Side-chain substitutions in a minibinder against an archaeal archease domain-containing protein

The target, an archease domain-containing protein from Archaea, is represented by this sequence: MKMRYEYLNHTADLKIRAYGKTLEEAFANVAIAGFGFLTDTKKIKKKIEKKISISTNRLESLLYDFLEQLLFMLDTDGFITAEIKDMKITEEKTSEYSSKMNITEDKKNKKFSLQCFALGDNYQNYEVKGNIKSVTYSEMKIEKTKDGLIVEVVLDI

The starting design is a minibinder of 85 residues: PTDEEYEELTRLLYQYVRLKARIAASGRGPTPAQRRELASLAQQIYRLRRAMGPGFRREDLERQTPPFAREEVLAALPDVLRLLA

Predicted structure:
């Protein structure tokens, strides 16, 4: 299958389904689809490189924070992403004690880490249409299939 | 408060900070639509923060906010609460 992503019907928001042979590829593809809603990402020059490093306790939060960081850079730094390179996602088991007297630990015993480079340019050089207000957890899906990974996310527009 | 509540509060604060940054970058004041959106976000932030109650900890918000936005998110919350108090 050569399709990288598709836009699904939604009443008020943008729902994206992205594909990849790996989790990294699917994450990268859903990110590019988000910016594809705003502009033709193939026209964006890759003049600026930004390193991204994120850790969370849940895989869904990793996707959420990854996409939000890209949107945050767009709105605060003017950086619009054209490509994601060299993504690595790792999972480690961790334990963490509560700092309160109780030994009752946080139920989270996993750590997910993501590292990559975002390549792009200043958005002012391009025609950008629309707005992405937020990434949401609503209807978020990260699912392994026999053909690879499917990632679905709803973006609040 | 739950992890979900902290995640939602962070989401609303991301939107608020990002919208203010876009308004500032325009060199103009907010459009009527942007003004309405800011007010709506502020109200949602306020209501959620109140619903989280006395168990809320700034340290927990800080821990759950990724480093890339932590300073901005932590600064925005008290500003919003002051505006609506």
């Amino acid at each position: 299958m050569k399709m990288r992503y598709e836009y699904l019907n939604h009443t008020a928001d943008l729902k994206i389904r992205a594909y990849g042979k790996t989790l990294e590829e699917a994450f990268a593809n859903v990110a590019i689809a988000g910016f594809g809603f705003l502009t033709d990402t193939k026209k964006i020059k890759k003049k600026i490189e930004k390193k991204i490093s994120i850790s969370t306790n849940r895989l869904e939060s990793l996707l959420y924070d990854f996409l939000e960081q890209l949107l945050f850079m767009l709105d605060t730094d003017g950086f619009i992403t054209a490509e994601i390179k060299d993504m690595k996602i790792t999972e480690e088991k961790t334990s963490e004690y509560s700092s309160k007297m109780n030994i009752t630990e946080d139920k989270k015993n996993k750590k997910f880490s993501l590292q990559c480079f975002a390549l792009g340019d200043n958005y002012q050089n391009y025609e950008v249409k629309g707005n992405i207000k937020s990434v949401t957890y609503s209807e978020m899906k990260i699912e392994k299939t026999k053909d690879g990974l499917i990632v679905e996310v709803v973006l609040d527009i | 408060p739950t992890d979900e509540e902290y995640e939602e509060l962070t989401r609303l604060l991301y939107q608020y900070v990002r919208l203010k940054a876009r308004i500032a970058a325009s060199g103009r004041g907010p459009t009527p639509a942007q003004r309405r959106e800011l007010a709506s976000l502020a109200q949602q932030i306020y209501r959620l923060r109140r619903a989280m109650g006395p168990g809320f900890r700034r340290e927990d918000l800080e821990r759950q906010t990724p480093p890339f936005a932590r300073e901005e998110v932590l600064a925005a919350l008290p500003d919003v609460l002051r505006l609506l108090a």

The site is a largely helical surface of the target, where Tyr64, Leu71, Phe72 and Thr76 lie among the acidic Asp65, Glu68, Asp75 and Asp77. Nearby are target Tyr123 and Gln124, and a loop running into a strand from Asn131 to Ser134. All structures here are predictions, and the binding outcomes are computed from them rather than measured. Each variant is made from, and compared with, the best design so far, called the parent.

The first variant has leucine in place of Ala21, which sits in the binder's first helix against target Thr76. The modelled interaction gets weaker. No reliable bound arrangement emerges, so the cause is uncertain, but leucine may be too large for the space.

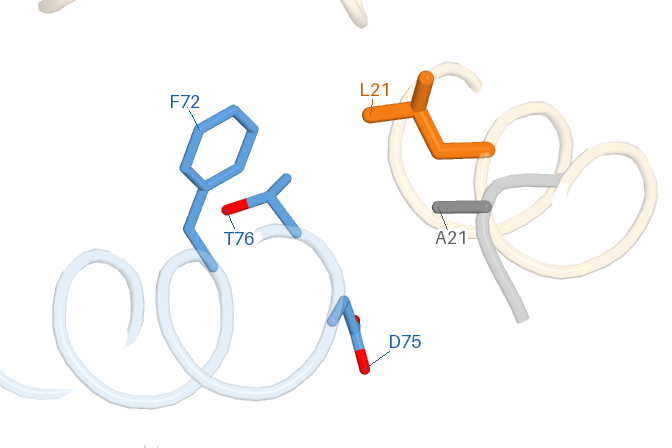
Leucine in place of binder Ala21, with the old side chain gray, the new one orange, and target Phe72, Asp75 and Thr76 blue. In every panel, a dashed line is a polar contact in that particular model; the description keeps to bonds found in a majority of the models.

Next comes serine in place of Ala69, a binder loop residue resting on target Phe72. This is expected to reduce affinity. The binder cannot be placed with confidence, though a hydroxyl plausibly suits the aromatic ring less well than a plain methyl group does.

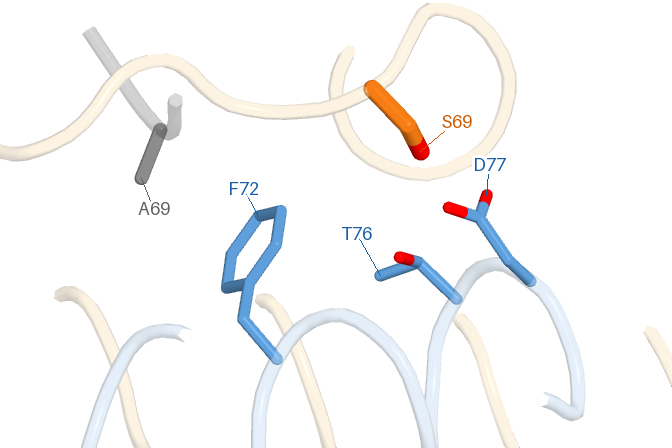
Serine in place of binder Ala69, overlaid on the parent's pose near target Phe72, Thr76 and Asp77.

In the same loop, alanine goes in place of Phe68, whose ring lies against target Glu68, Gln69 and Phe72. The substitution is predicted to be deleterious. Alanine's contacts are unresolved, but it probably cannot cover the surface that the ring buries.

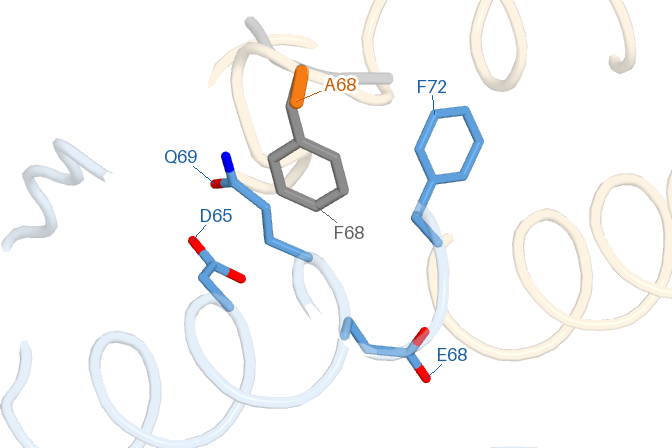
Alanine in place of binder Phe68, with target Asp65, Glu68, Gln69 and Phe72.

Another variant puts tyrosine in place of Arg18 and serine in place of Arg22, in the binder's first helix. Both arginines form salt bridges with target Asp75, and Arg18 also pairs with target Glu68, touches Leu71 and Phe72, and hydrogen-bonds to the backbone of Ile132 and Lys133. The variant is expected to be a weaker binder. Its placement is uncertain. Losing positive charge beside an acidic helix is a likely cost, although the substitutions cannot be judged separately.

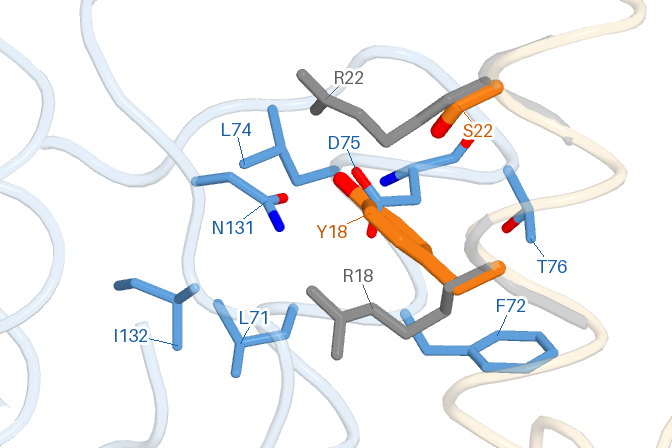
Tyrosine and serine in place of binder Arg18 and Arg22, overlaid on the parent's pose near target Leu71, Phe72, Asp75 and Asn131.

Isoleucine in place of Glu7 is then combined with valine in place of Ala21. In the parent's first helix, Glu7 forms a salt bridge with target Arg58, and Ala21 meets target Thr76. The pair is predicted to be deleterious, and yields no dependable model of the complex. Crowding at position 21 would agree with the leucine result, but removing the glutamate could also matter.

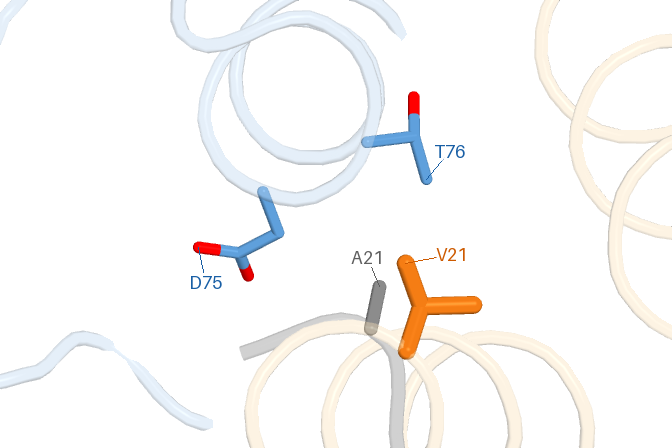
Valine in place of binder Ala21, overlaid on the parent's pose beside target Asp75 and Thr76.

Back in the binder loop, asparagine in place of Phe68 changes the residue covering target Glu68, Gln69 and Phe72. The modelled interaction weakens. Where asparagine would sit is unclear, but a short polar amide seems a poor substitute for a broad ring.

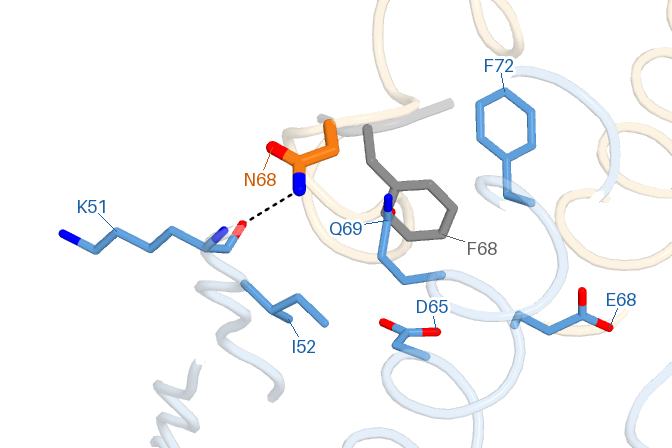
Asparagine in place of binder Phe68, with target residues including Glu68, Gln69 and Phe72.

Serine in place of Phe68 comes next, together with arginine in place of Glu72 in the binder's fourth helix. Both original residues touch target Phe72. The combination is expected to reduce affinity, and its contacts cannot be read reliably. Loss of the ring may be explanation enough, which leaves the arginine's own effect unknown.

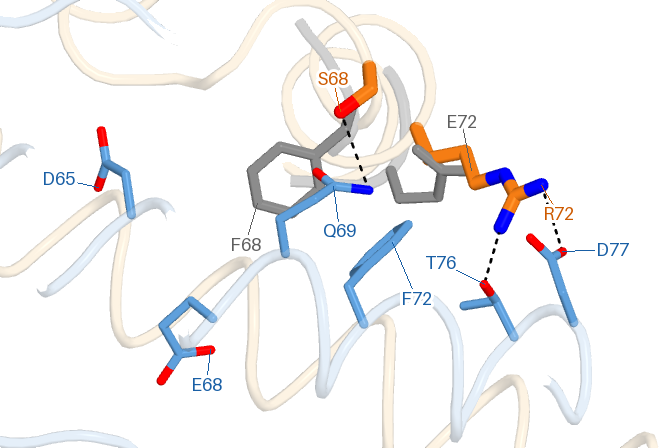
Serine and arginine in place of binder Phe68 and Glu72, with target Glu68, Gln69, Phe72 and Thr76.

Asparagine in place of binder Arg22 alters a residue that lies against target Asp75 and pairs with its charge. A weaker binder is expected. The bound geometry is in doubt, but the shorter, neutral asparagine cannot form a salt bridge, suggesting that this pairing matters.

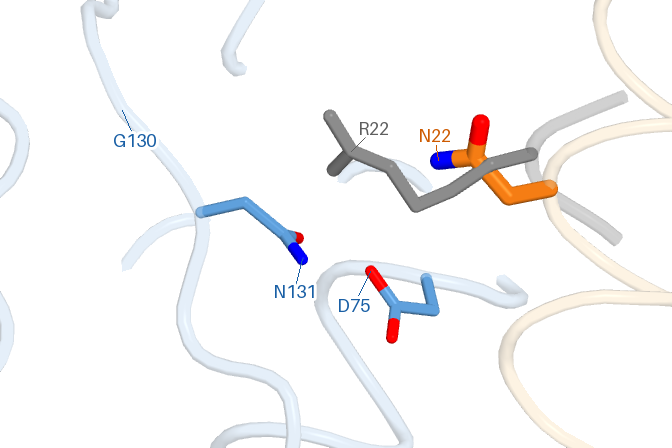
Asparagine in place of binder Arg22, with target Asp75, Gly130 and Asn131.

The following variant has lysine in place of Arg11 and glutamine in place of Arg18. From the binder's first helix, Arg11 touches target Tyr64 and Ser134, while Arg18 links the target's acidic helix to its backbone at Ile132 and Lys133. Together they are predicted to be deleterious. No trustworthy pose results. The missing charge at position 18 is a plausible cause, though lysine may contribute.

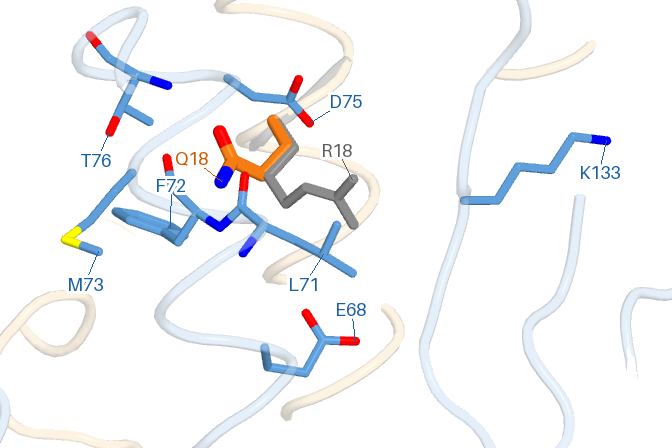
Glutamine in place of binder Arg18, overlaid on the parent's pose near target Glu68, Phe72, Asp75 and Lys133.

Glutamate in place of binder Arg11, the neighbour of target Tyr64 and Ser134, is paired with tyrosine in place of Glu37, which reaches target Lys133 from the binder's second helix. The modelled interaction gets weaker, with no clear docking position. Reversing a positive charge near an acidic surface may be unfavorable, but neither substitution is tested alone.

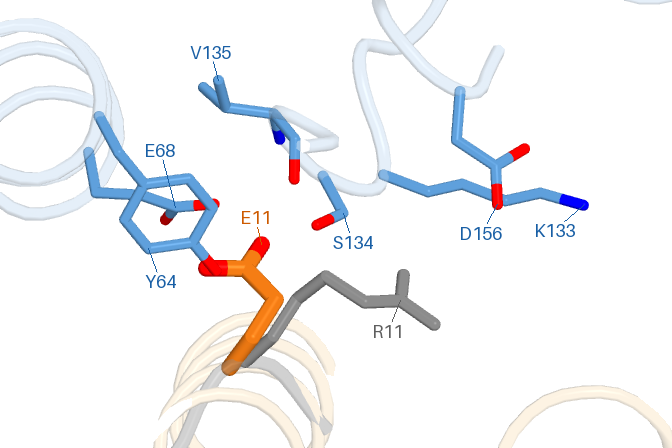
Glutamate in place of binder Arg11, overlaid on the parent's pose near target Tyr64, Glu68, Lys133 and Ser134.

Histidine in place of binder Arg18 changes only the residue that bridges target Glu68 and Asp75 and bonds to the nearby backbone. This is expected to reduce affinity. Histidine's contacts remain undetermined. Like tyrosine and glutamine, it probably lacks the combination of reach, charge and hydrogen-bond donors that arginine supplies.

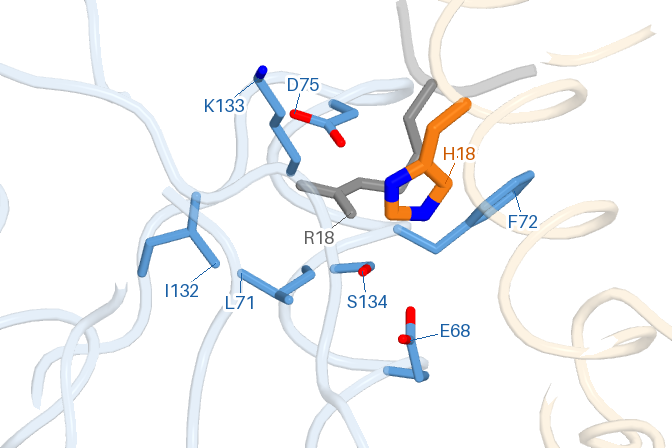
Histidine in place of binder Arg18, with target Glu68, Leu71, Phe72, Asp75, Ile132 and Lys133.

With the starting design still the parent, arginine goes in place of Ala25, a first-helix residue that has no consistent contact with the target. The modelled interaction gets much stronger, and this variant becomes the parent. Arg25 lies against target Tyr123, so its length probably extends the interface to a surface that alanine cannot reach. The salt bridge between binder Glu7 and target Arg58 disappears, suggesting that it is dispensable here.

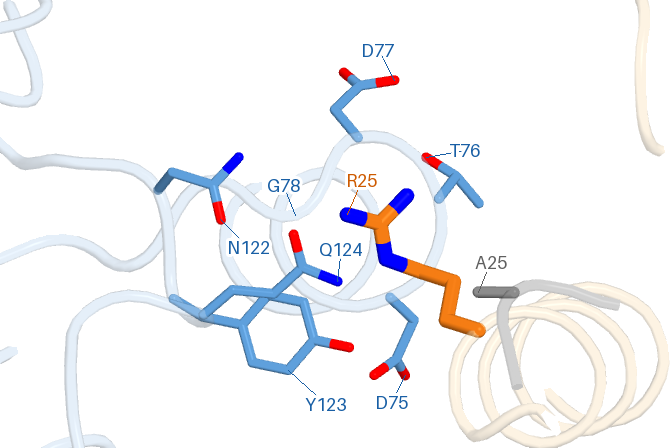
Arginine in place of binder Ala25, with target Asp75, Thr76, Asp77, Gly78, Tyr123 and Gln124.

On this parent, lysine in place of Glu72 reverses the charge of a residue touching target Phe72. The substitution is predicted to be beneficial and is carried forward. Lysine keeps that contact and also reaches target Thr76. The added packing may help, as may a positive charge near the acidic helix, although no new salt bridge appears. The earlier arginine here may have been masked by the loss of binder Phe68.

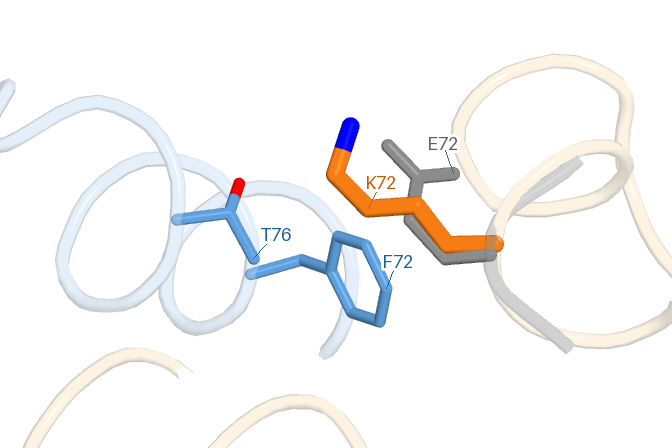
Lysine in place of binder Glu72, with target Phe72 and Thr76.

Arginine in place of Tyr14 then accompanies serine in place of Pro66. In the parent, first-helix Tyr14 rests on target Tyr64, Glu68 and Phe72, while the loop residue Pro66 only grazes target Asp65. The pair is expected to enhance affinity, and both substitutions are kept. Arg14 hydrogen-bonds to target Tyr64 and forms a salt bridge with target Glu68, which binder Arg18 gives up. Ser66 hydrogen-bonds to target Asp65, and binder Arg25 now touches target Asp77 and bonds to its backbone. Both new residues seem suited to their acidic partners, but their shares of the gain are unknown.

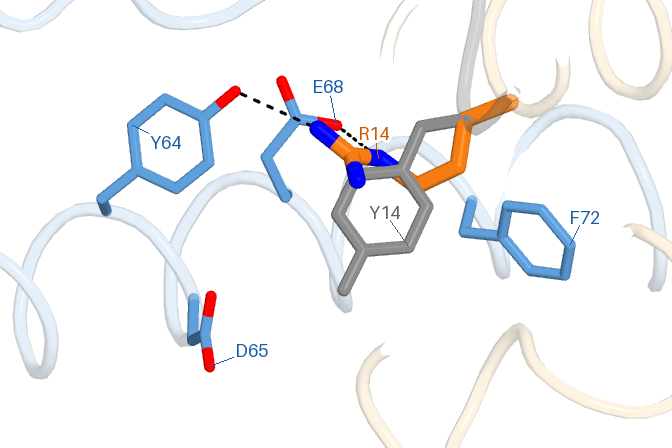
Arginine in place of binder Tyr14, with target Tyr64, Asp65, Glu68 and Phe72.

Tyrosine in place of binder Phe68 adds a hydroxyl to the ring lying on target Glu68, Gln69 and Phe72. It is predicted to be neutral, so the parent keeps phenylalanine. Tyrosine retains the contacts with target Gln69 and Phe72. Binder Arg18 regains its bridge to target Glu68 and binder Ala21 meets target Asp75, while binder Arg22 and Arg25 lose their links to target Asn131 and Asp77, respectively. Set beside the alanine and asparagine variants, this suggests that the aromatic ring is what counts.

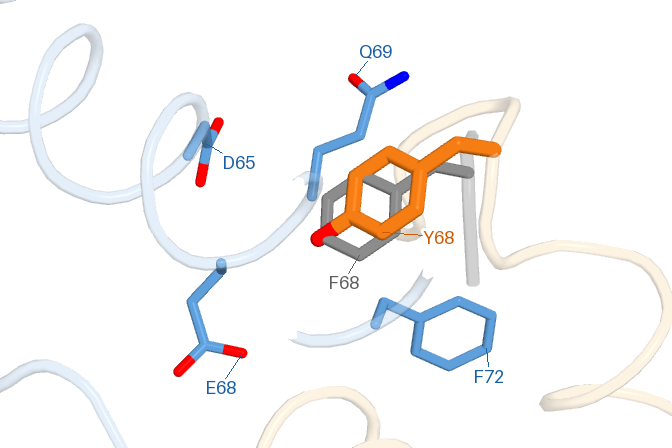
Tyrosine in place of binder Phe68, with target Asp65, Glu68, Gln69 and Phe72.

Isoleucine in place of binder Ala69 enlarges the side chain facing target Phe72. The variant is expected to be a much weaker binder and is set aside. Isoleucine still touches that ring, and binder Phe68 gains contact with target Met73, but binder Arg25 loses its packing on target Asp77 and Gly78 and its bond to the Asp77 backbone. The branched side chain may shift the binder on the site. Given the serine result, position 69 appears to need something both small and nonpolar.

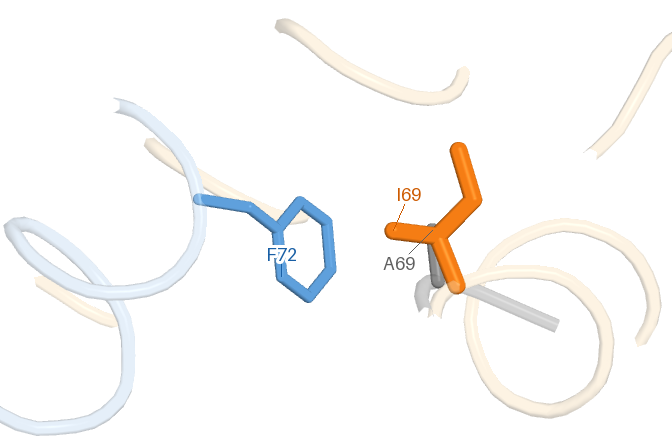
Isoleucine in place of binder Ala69, with target Phe72.

The best design overall carries arginine in place of both Tyr14 and Ala25, serine in place of Pro66 and lysine in place of Glu72. Its interface is modelled with confidence, and it is expected to be a much stronger binder than the starting design.

Its sequence is: PTDEEYEELTRLLRQYVRLKARIARSGRGPTPAQRRELASLAQQIYRLRRAMGPGFRREDLERQTSPFAREKVLAALPDVLRLLA

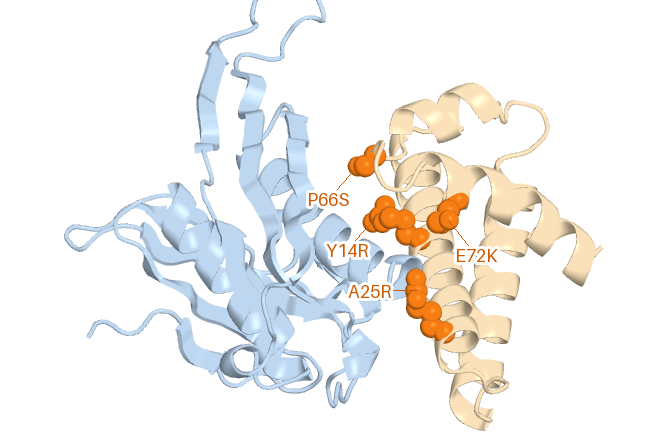
The whole final complex, with the target pale blue, the binder pale orange and the side chains that differ from the start as orange spheres.

Against this target, the predictions favor a helix that presents long, positively charged side chains to the acidic surface. Binder Arg14 pairs with target Glu68, and binder Arg18 and Arg22 pair with target Asp75 while hydrogen-bonding to the target's Asn131 to Lys133 segment. Binder Arg25, which brings the largest predicted gain, reaches target Tyr123 and bonds to the target backbone from Asp75 to Asp77. Around target Phe72, the favored binder has valine at 17, an aromatic ring at 68, alanine at 69 and lysine at 72. Alanine at 21 fits against target Thr76, and serine at 66, tested only alongside Arg14, offers a hydrogen bond to target Asp65. The predictions argue against replacing the arginines at 18 and 22, removing the ring at 68, adding bulk at 21 or 69, or making position 69 polar.